# Swapping side chains in a nanobody against thymidylate synthase

The target is thymidylate synthase from Pseudomonadota: MGQVELRLSDCVRIARDVMARQVGEDVVMLDLARGDYFGLDSVGARVWQLMGEGKTLAEVCNVMMQEYEVSRETIEHDVTMLAEELAARGLIIPG

The starting nanobody, numbered sequentially along its chain: EVQLAESGGGLVEPGGSLRLSCAASGRPISEFTLGWGRQAPGKQRELVATISRLGLIKYVDSVKGRFTISRDNAKNTVYLQMNSLKPEDTAVYYCNARLRNLDEPPSDSWGQGTQVTVSS

Predicted starting complex, target first:
Amino acid sequence: MGQVELRLSDCVRIARDVMARQVGEDVVMLDLARGDYFGLDSVGARVWQLMGEGKTLAEVCNVMMQEYEVSRETIEHDVTMLAEELAARGLIIPG
Amino acid sequence: EVQLAESGGGLVEPGGSLRLSCAASGRPISEFTLGWGRQAPGKQRELVATISRLGLIKYVDSVKGRFTISRDNAKNTVYLQMNSLKPEDTAVYYCNARLRNLDEPPSDSWGQGTQVTVSS
Repeated sequence: MGQVELRLSDCVRIARDVMARQVGEDVVMLDLARGDYFGLDSVGARVWQLMGEGKTLAEVCNVMMQEYEVSRETIEHDVTMLAEELAARGLIIPG
Repeated sequence: EVQLAESGGGLVEPGGSLRLSCAASGRPISEFTLGWGRQAPGKQRELVATISRLGLIKYVDSVKGRFTISRDNAKNTVYLQMNSLKPEDTAVYYCNARLRNLDEPPSDSWGQGTQVTVSS
């Protein structure tokens, strides 16, 4: 799986082989291809949900700033880093 | 494994303030999403404040503007400053550390709790 760089103008899709379940405000994910479990805290879970709604990463950041006390610089870094980590593991696909 | 120990609870009058501390050991708190939960009698435990590994903070509406979560990674300690306390804030308060990353299975750790009582 190659390294993926994502821009704030990009959208992503959830990979077909990923099962996600909300647990409280968190998400537990099963990567069916590898049989691995992962978790996202409430921040990552919200980002995951918004990406699944088809928002650009910039739009995700806008929503997150309404819900969290955070600078734009911080949330843009966090969202981009999370998206790149998810893409590198095949959990989301650019596009 | 991370171990969590809360302190700073007590009896306080309405409008007063308390500062809760949670000392962690075993693993650095920088690896966790941290939070404070509370459980009032007859109710489910609810997270009221969280701080992510990168410092993003969220509060439930009932405490927003009155409570402040913070952490000191060097001291391996997380804090909850509680101002303008109301009788409705009476509960046992628990420190929470949640392991949520893409490299390890998710897990949760809770402290033993510290009682906060707000009454006249």

All structures and outcomes here are a model's predictions, plausible but not verified by experiment.

## Trial 1: N101Q

Binder N101, in CDR3, makes a backbone-to-backbone hydrogen bond with target G39. What happens when its side chain grows by one carbon?

The calculation disfavors the swap, so the starting design remains the template, the best design so far. Q101 only grazes target F38 and G39, and binder D103 loses its salt bridge to target R89. Glutamine may shift the loop.

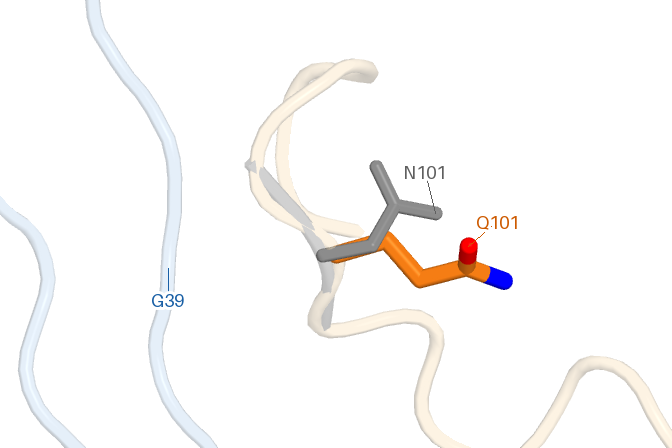
N101Q beside target G39, with the old side chain gray, the new one orange and the target blue. Dashes in these pictures mark polar contacts in a single prediction; some don't hold up in repeat predictions, and the text doesn't count them.

## Trial 2: K58W/Y59K

In the binder's CDR2, K58 rests against target Y68, while Y59 has no lasting contact. Does it help to trade the places of charge and ring?

The calculation is about indifferent, and the template stays. W58 still meets Y68, K59 forms a salt bridge with target E69, and binder I57 gains packing and a backbone hydrogen bond with E69. Added contacts need not improve a design.

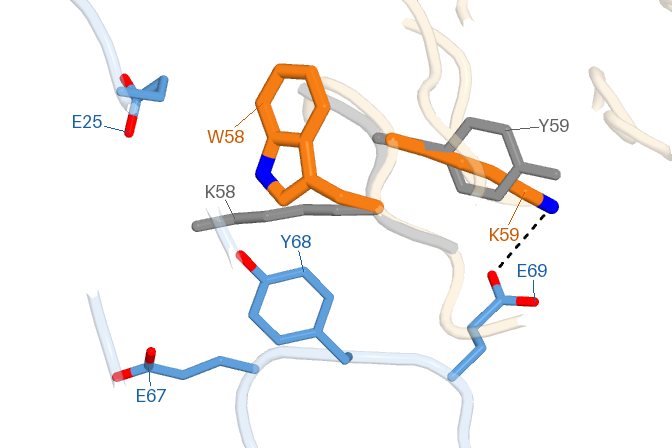
K58W/Y59K with target E25, E67, Y68 and E69.

## Trial 3: D103Y

Binder D103, in CDR3, forms a salt bridge with target R89. Can tyrosine take its place?

This swap is strongly disfavored, and the model cannot place the binder reliably. Losing the charge pair and adding a bulky ring are both plausible causes.

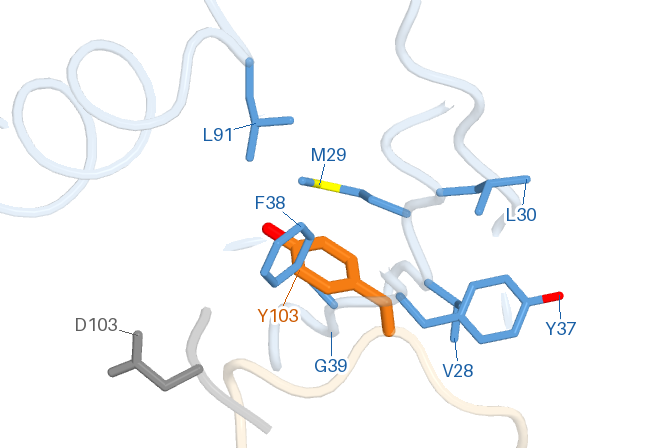
D103Y laid onto the template's pose, near target V28, Y37, F38 and L91.

## Trial 4: L54G

Binder L54, in CDR2, lies against target D78. What does removing its side chain do?

The calculation favors glycine, and L54G enters the template. G54 makes no persistent target contact. A greasy side chain may have been a poor neighbor for a carboxylate that prefers water, or glycine may let the loop turn more easily.

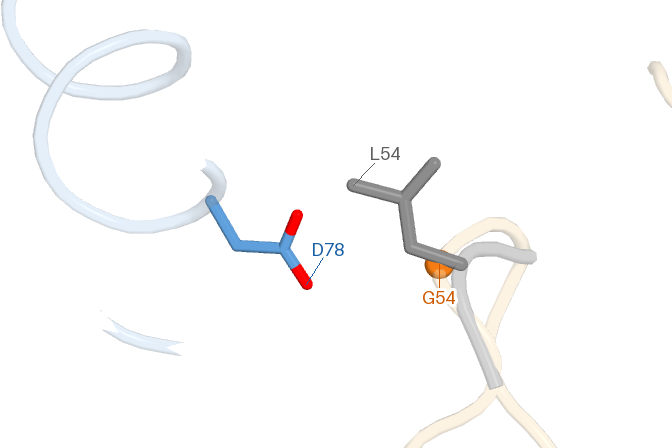
L54G beside target D78.

## Trial 5: R100Q

Binder R100, in CDR3, lies along target D26, G39, L40 and D41, forming a salt bridge with D26. How does a neutral amide fare?

Glutamine is disfavored. Q100 has only a hydrogen bond to D41. The binder's CDR2 gains contacts with target E69 and I75, while binder T33 and P106 lose packing with target D41 and F38, respectively. Arginine's charge and reach probably suit this acidic patch better.

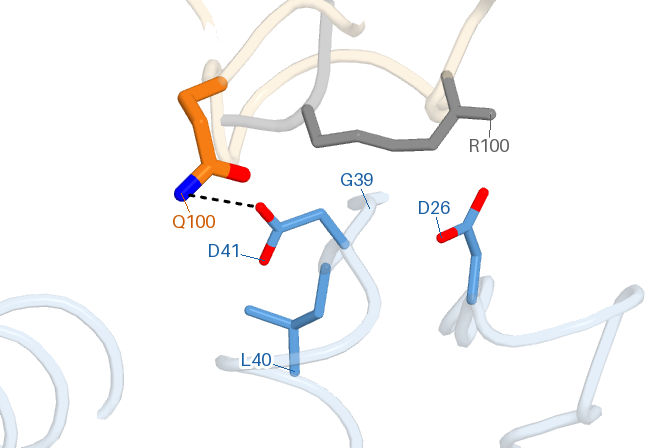
R100Q with target D26, G39, L40 and D41.

## Trial 6: L56R

Binder L56, in CDR2, nestles among target V43, Y68 and V70. What if it becomes a long, charged arginine?

The calculation strongly disfavors the variant and finds no dependable arrangement for the complex. This largely nonpolar patch probably cannot repay the cost of stripping water from a charge.

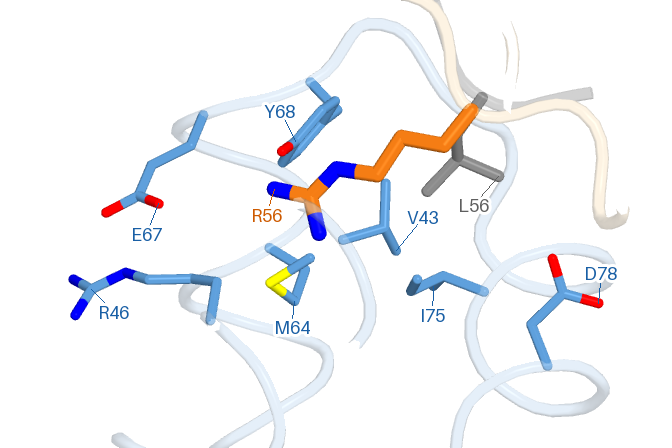
L56R laid onto the template's pose, near target V43, M64, Y68 and I75.

## Trial 7: N101Q

In the template carrying G54, binder N101 only brushes target F38 and G39. How does glutamine do in this setting?

It is disfavored here too. Q101 makes the same faint contacts, and the salt bridge from binder D103 to target R89 disappears again. The cost seems to come through a neighboring position.

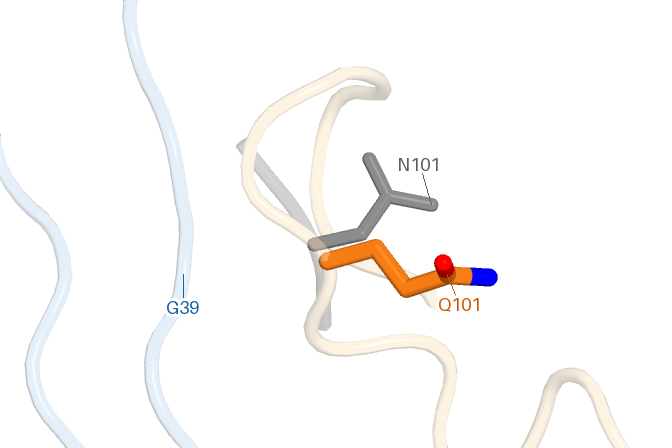
N101Q beside target G39.

## Trial 8: S52K

Binder S52, in CDR2, lightly touches target D41 and V43. What does lysine bring near that aspartate?

The swap is heavily disfavored, leaving the binder's placement uncertain. Despite the opposite charge nearby, there may be room only for a small side chain.

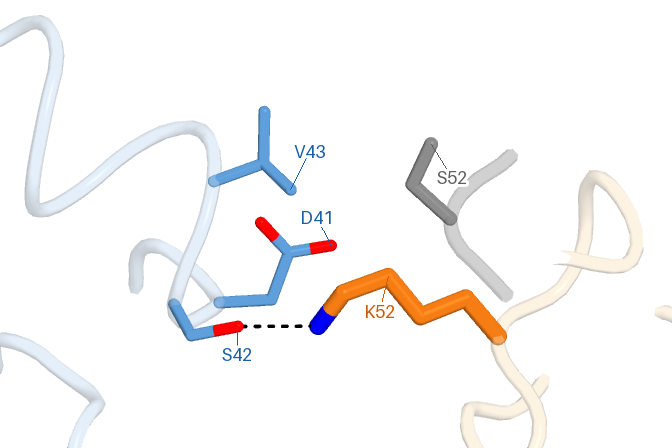
S52K with target D41, S42 and V43.

## Trial 9: G54M/N101Q

Binder G54 has no regular partner, and binder N101 skims target F38 and G39. What follows when both grow?

The calculation disfavors the pair. M54 leans on target D78, Q101 keeps its light contacts, and binder D103 loses its bridge to target R89. N101Q alone is already disfavored on this template, so methionine's share is unclear.

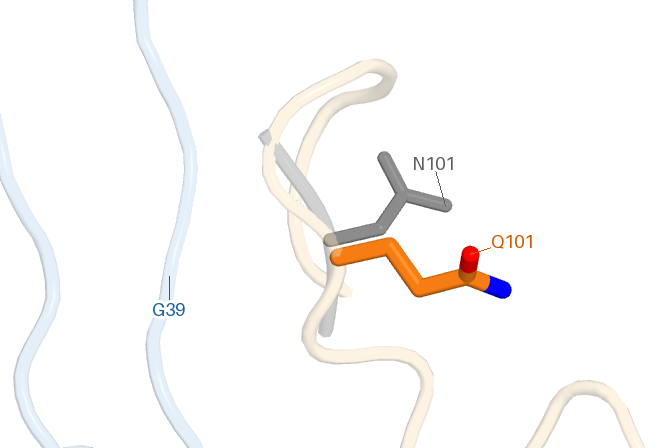
The N101Q swap of the pair, beside target G39.

## Trial 10: L102Y

Binder L102, in CDR3, sits among target F38, E85, L86 and R89, with a backbone hydrogen bond to R89. Does an aromatic ring suit this site?

Tyrosine is strongly disfavored, and no trustworthy complex emerges. The space between the target's strand and helix may fit leucine but not a longer, rigid ring with a polar tip.

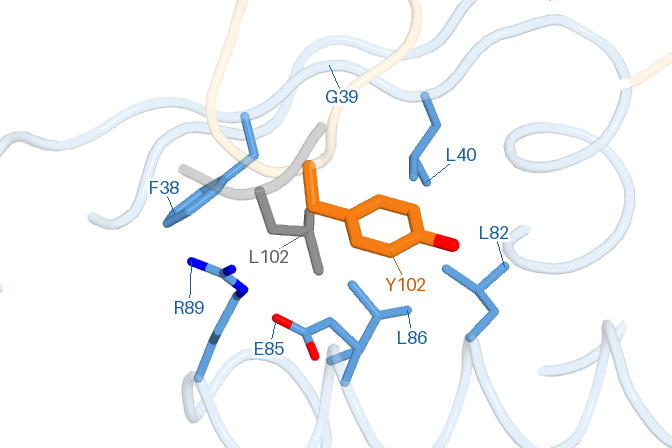
L102Y among target F38, L40, E85, L86 and R89.

## Trial 11: L56Y/L102P

Binder L56 touches target V43, Y68 and V70, while binder L102 touches target F38, E85, L86 and R89. How do tyrosine and proline compare with these leucines?

Together they are strongly disfavored, with no reliable binding geometry. Tyrosine could crowd its patch, while proline restricts the backbone and removes its hydrogen-bond donor. Neither is tried alone, so either could be responsible.

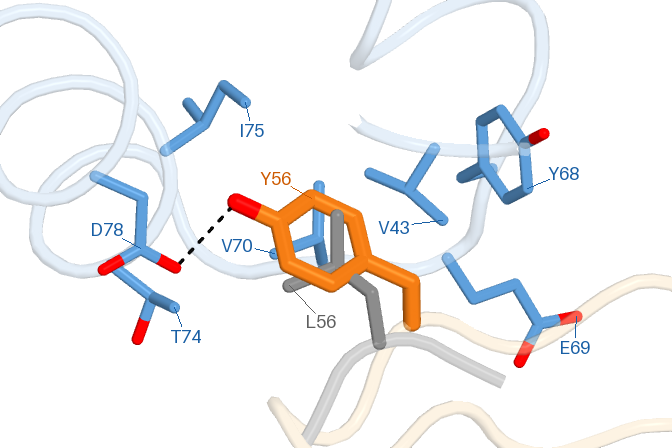
The L56Y swap of the pair, near target V43, Y68, V70 and I75.

## Trial 12: R98H

Binder R98, in CDR3, forms a salt bridge with target D26. What happens with a shorter, mostly neutral histidine?

The calculation strongly favors it, and R98H joins the template. H98 rests against D26 and hydrogen-bonds to it. Binder I57 and Y59 now meet target E69, with I57 adding a backbone hydrogen bond, while binder T33 and P106 lose packing with target D41 and F38.

Histidine may fit more comfortably beside binder R100, which already pairs with D26. The E69 contacts could contribute, but they also appear with the disfavored R100Q.

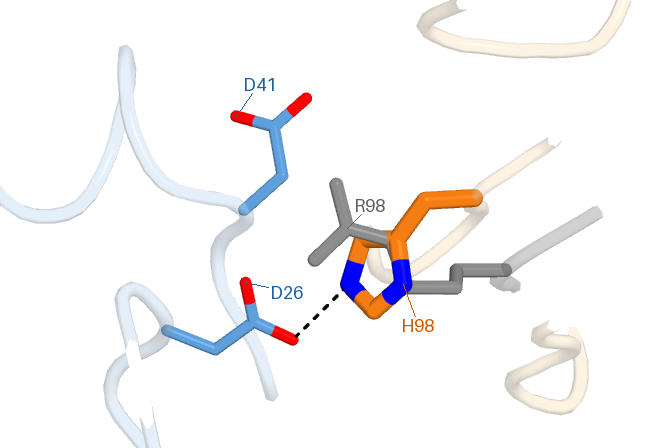
R98H with target D26 and D41.

## Trial 13: L56R

With H98 in place, binder L56 still contacts target V43, Y68 and V70. How does this template take arginine?

Once more the swap is strongly disfavored, and the model settles on no convincing placement. The repeat suggests a local mismatch of charge or size.

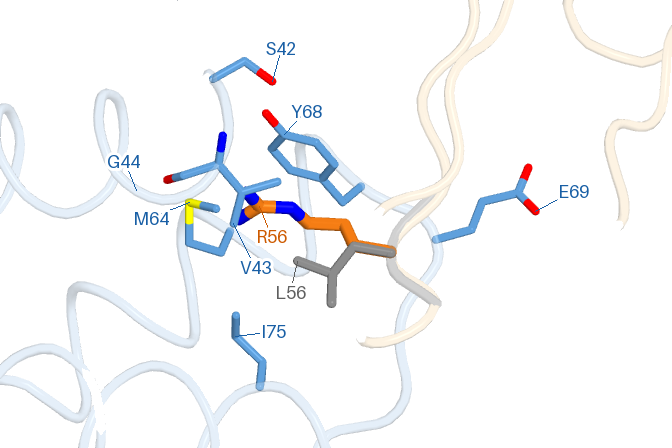
L56R laid onto the template's pose, near target V43, M64, Y68 and I75.

## Trial 14: R100Q

Binder R100 spans target D26, G39, L40 and D41, with a salt bridge to D26 and now a backbone hydrogen bond to D41. Can glutamine serve alongside binder H98?

The calculation disfavors it, this time strongly. Q100 still touches G39, L40 and D41, but loses D26 and the backbone bond. The charge at binder position 100 may matter more once R98 is gone.

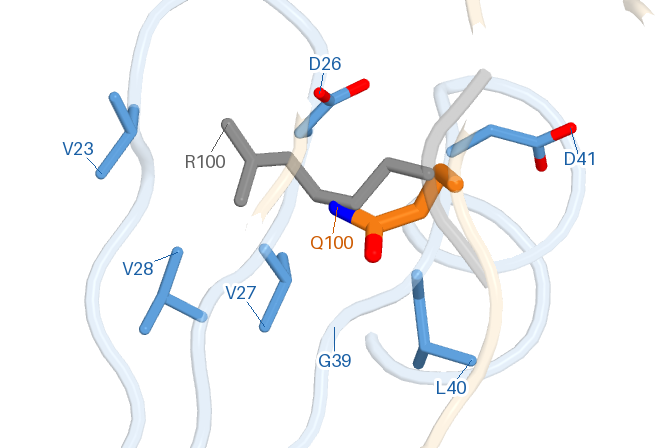
R100Q near target D26, V28, G39, L40 and D41.

## Trial 15: K58S

Binder K58 lies against target Y68. What does a small, polar serine change?

Serine is strongly disfavored. S58 still touches Y68, so the contacts do not explain the result. Since tryptophan is tolerated in K58W/Y59K, side-chain size may matter.

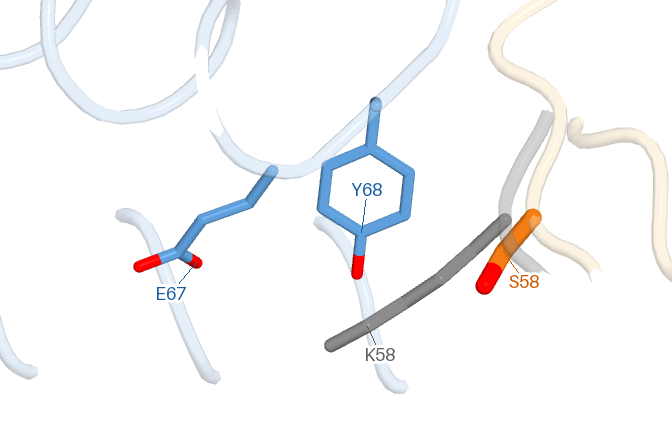
K58S with target E67 and Y68.

## Trial 16: I57V/N101H

Binder I57, in CDR2, meets target E69 through packing and a backbone hydrogen bond, while binder N101 just grazes target G39. What comes of trimming one and giving the other a ring?

The pair is favored, and both swaps enter the template. V57 keeps the E69 contacts, and H101 gains a hydrogen bond to target E85. That bond is a plausible reason, though neither swap is tested alone.

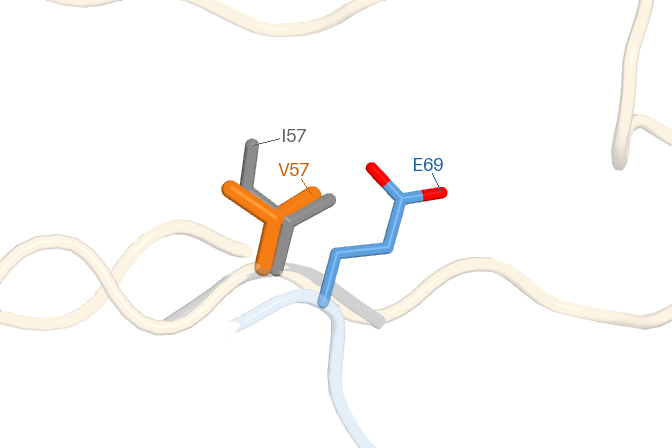
The I57V swap of the pair, beside target E69.

## The design with L54G/I57V/R98H/N101H

The best design overall, strongly favored over the start and with a confidently predicted interface, is: EVQLAESGGGLVEPGGSLRLSCAASGRPISEFTLGWGRQAPGKQRELVATISRGGLVKYVDSVKGRFTISRDNAKNTVYLQMNSLKPEDTAVYYCNAHLRHLDEPPSDSWGQGTQVTVSS

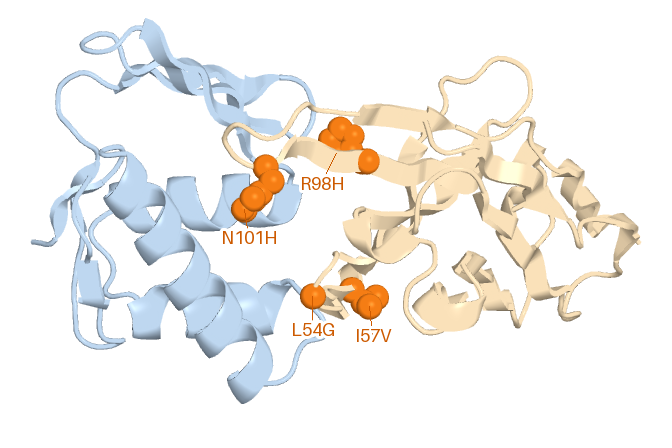
The whole final complex, with the target pale blue, the binder pale orange and the side chains changed from the start as orange spheres.

## What this target wants from a binder

The predictions favor two leucine anchors: binder L56 against target V43, Y68 and V70, and binder L102 against target L40, E85 and R89, its backbone now bonded to target G39. Around them, they favor matched polar partners: binder H98 and R100 at target D26, and binder D103 at target R89. Binder T33 and H101 supply hydrogen bonds to target D41 and E85, though their separate worth is untested.

In the binder's CDR2, the favored pattern is a small residue at 52, glycine at 54 and a sizable side chain at 58 against target Y68, with V57 and Y59 along target E69.

On the binder, the predictions argue against lysine at 52, arginine at 56, serine at 58, glutamine at 100 or 101, tyrosine at 102 or 103, and the pair L56Y/L102P.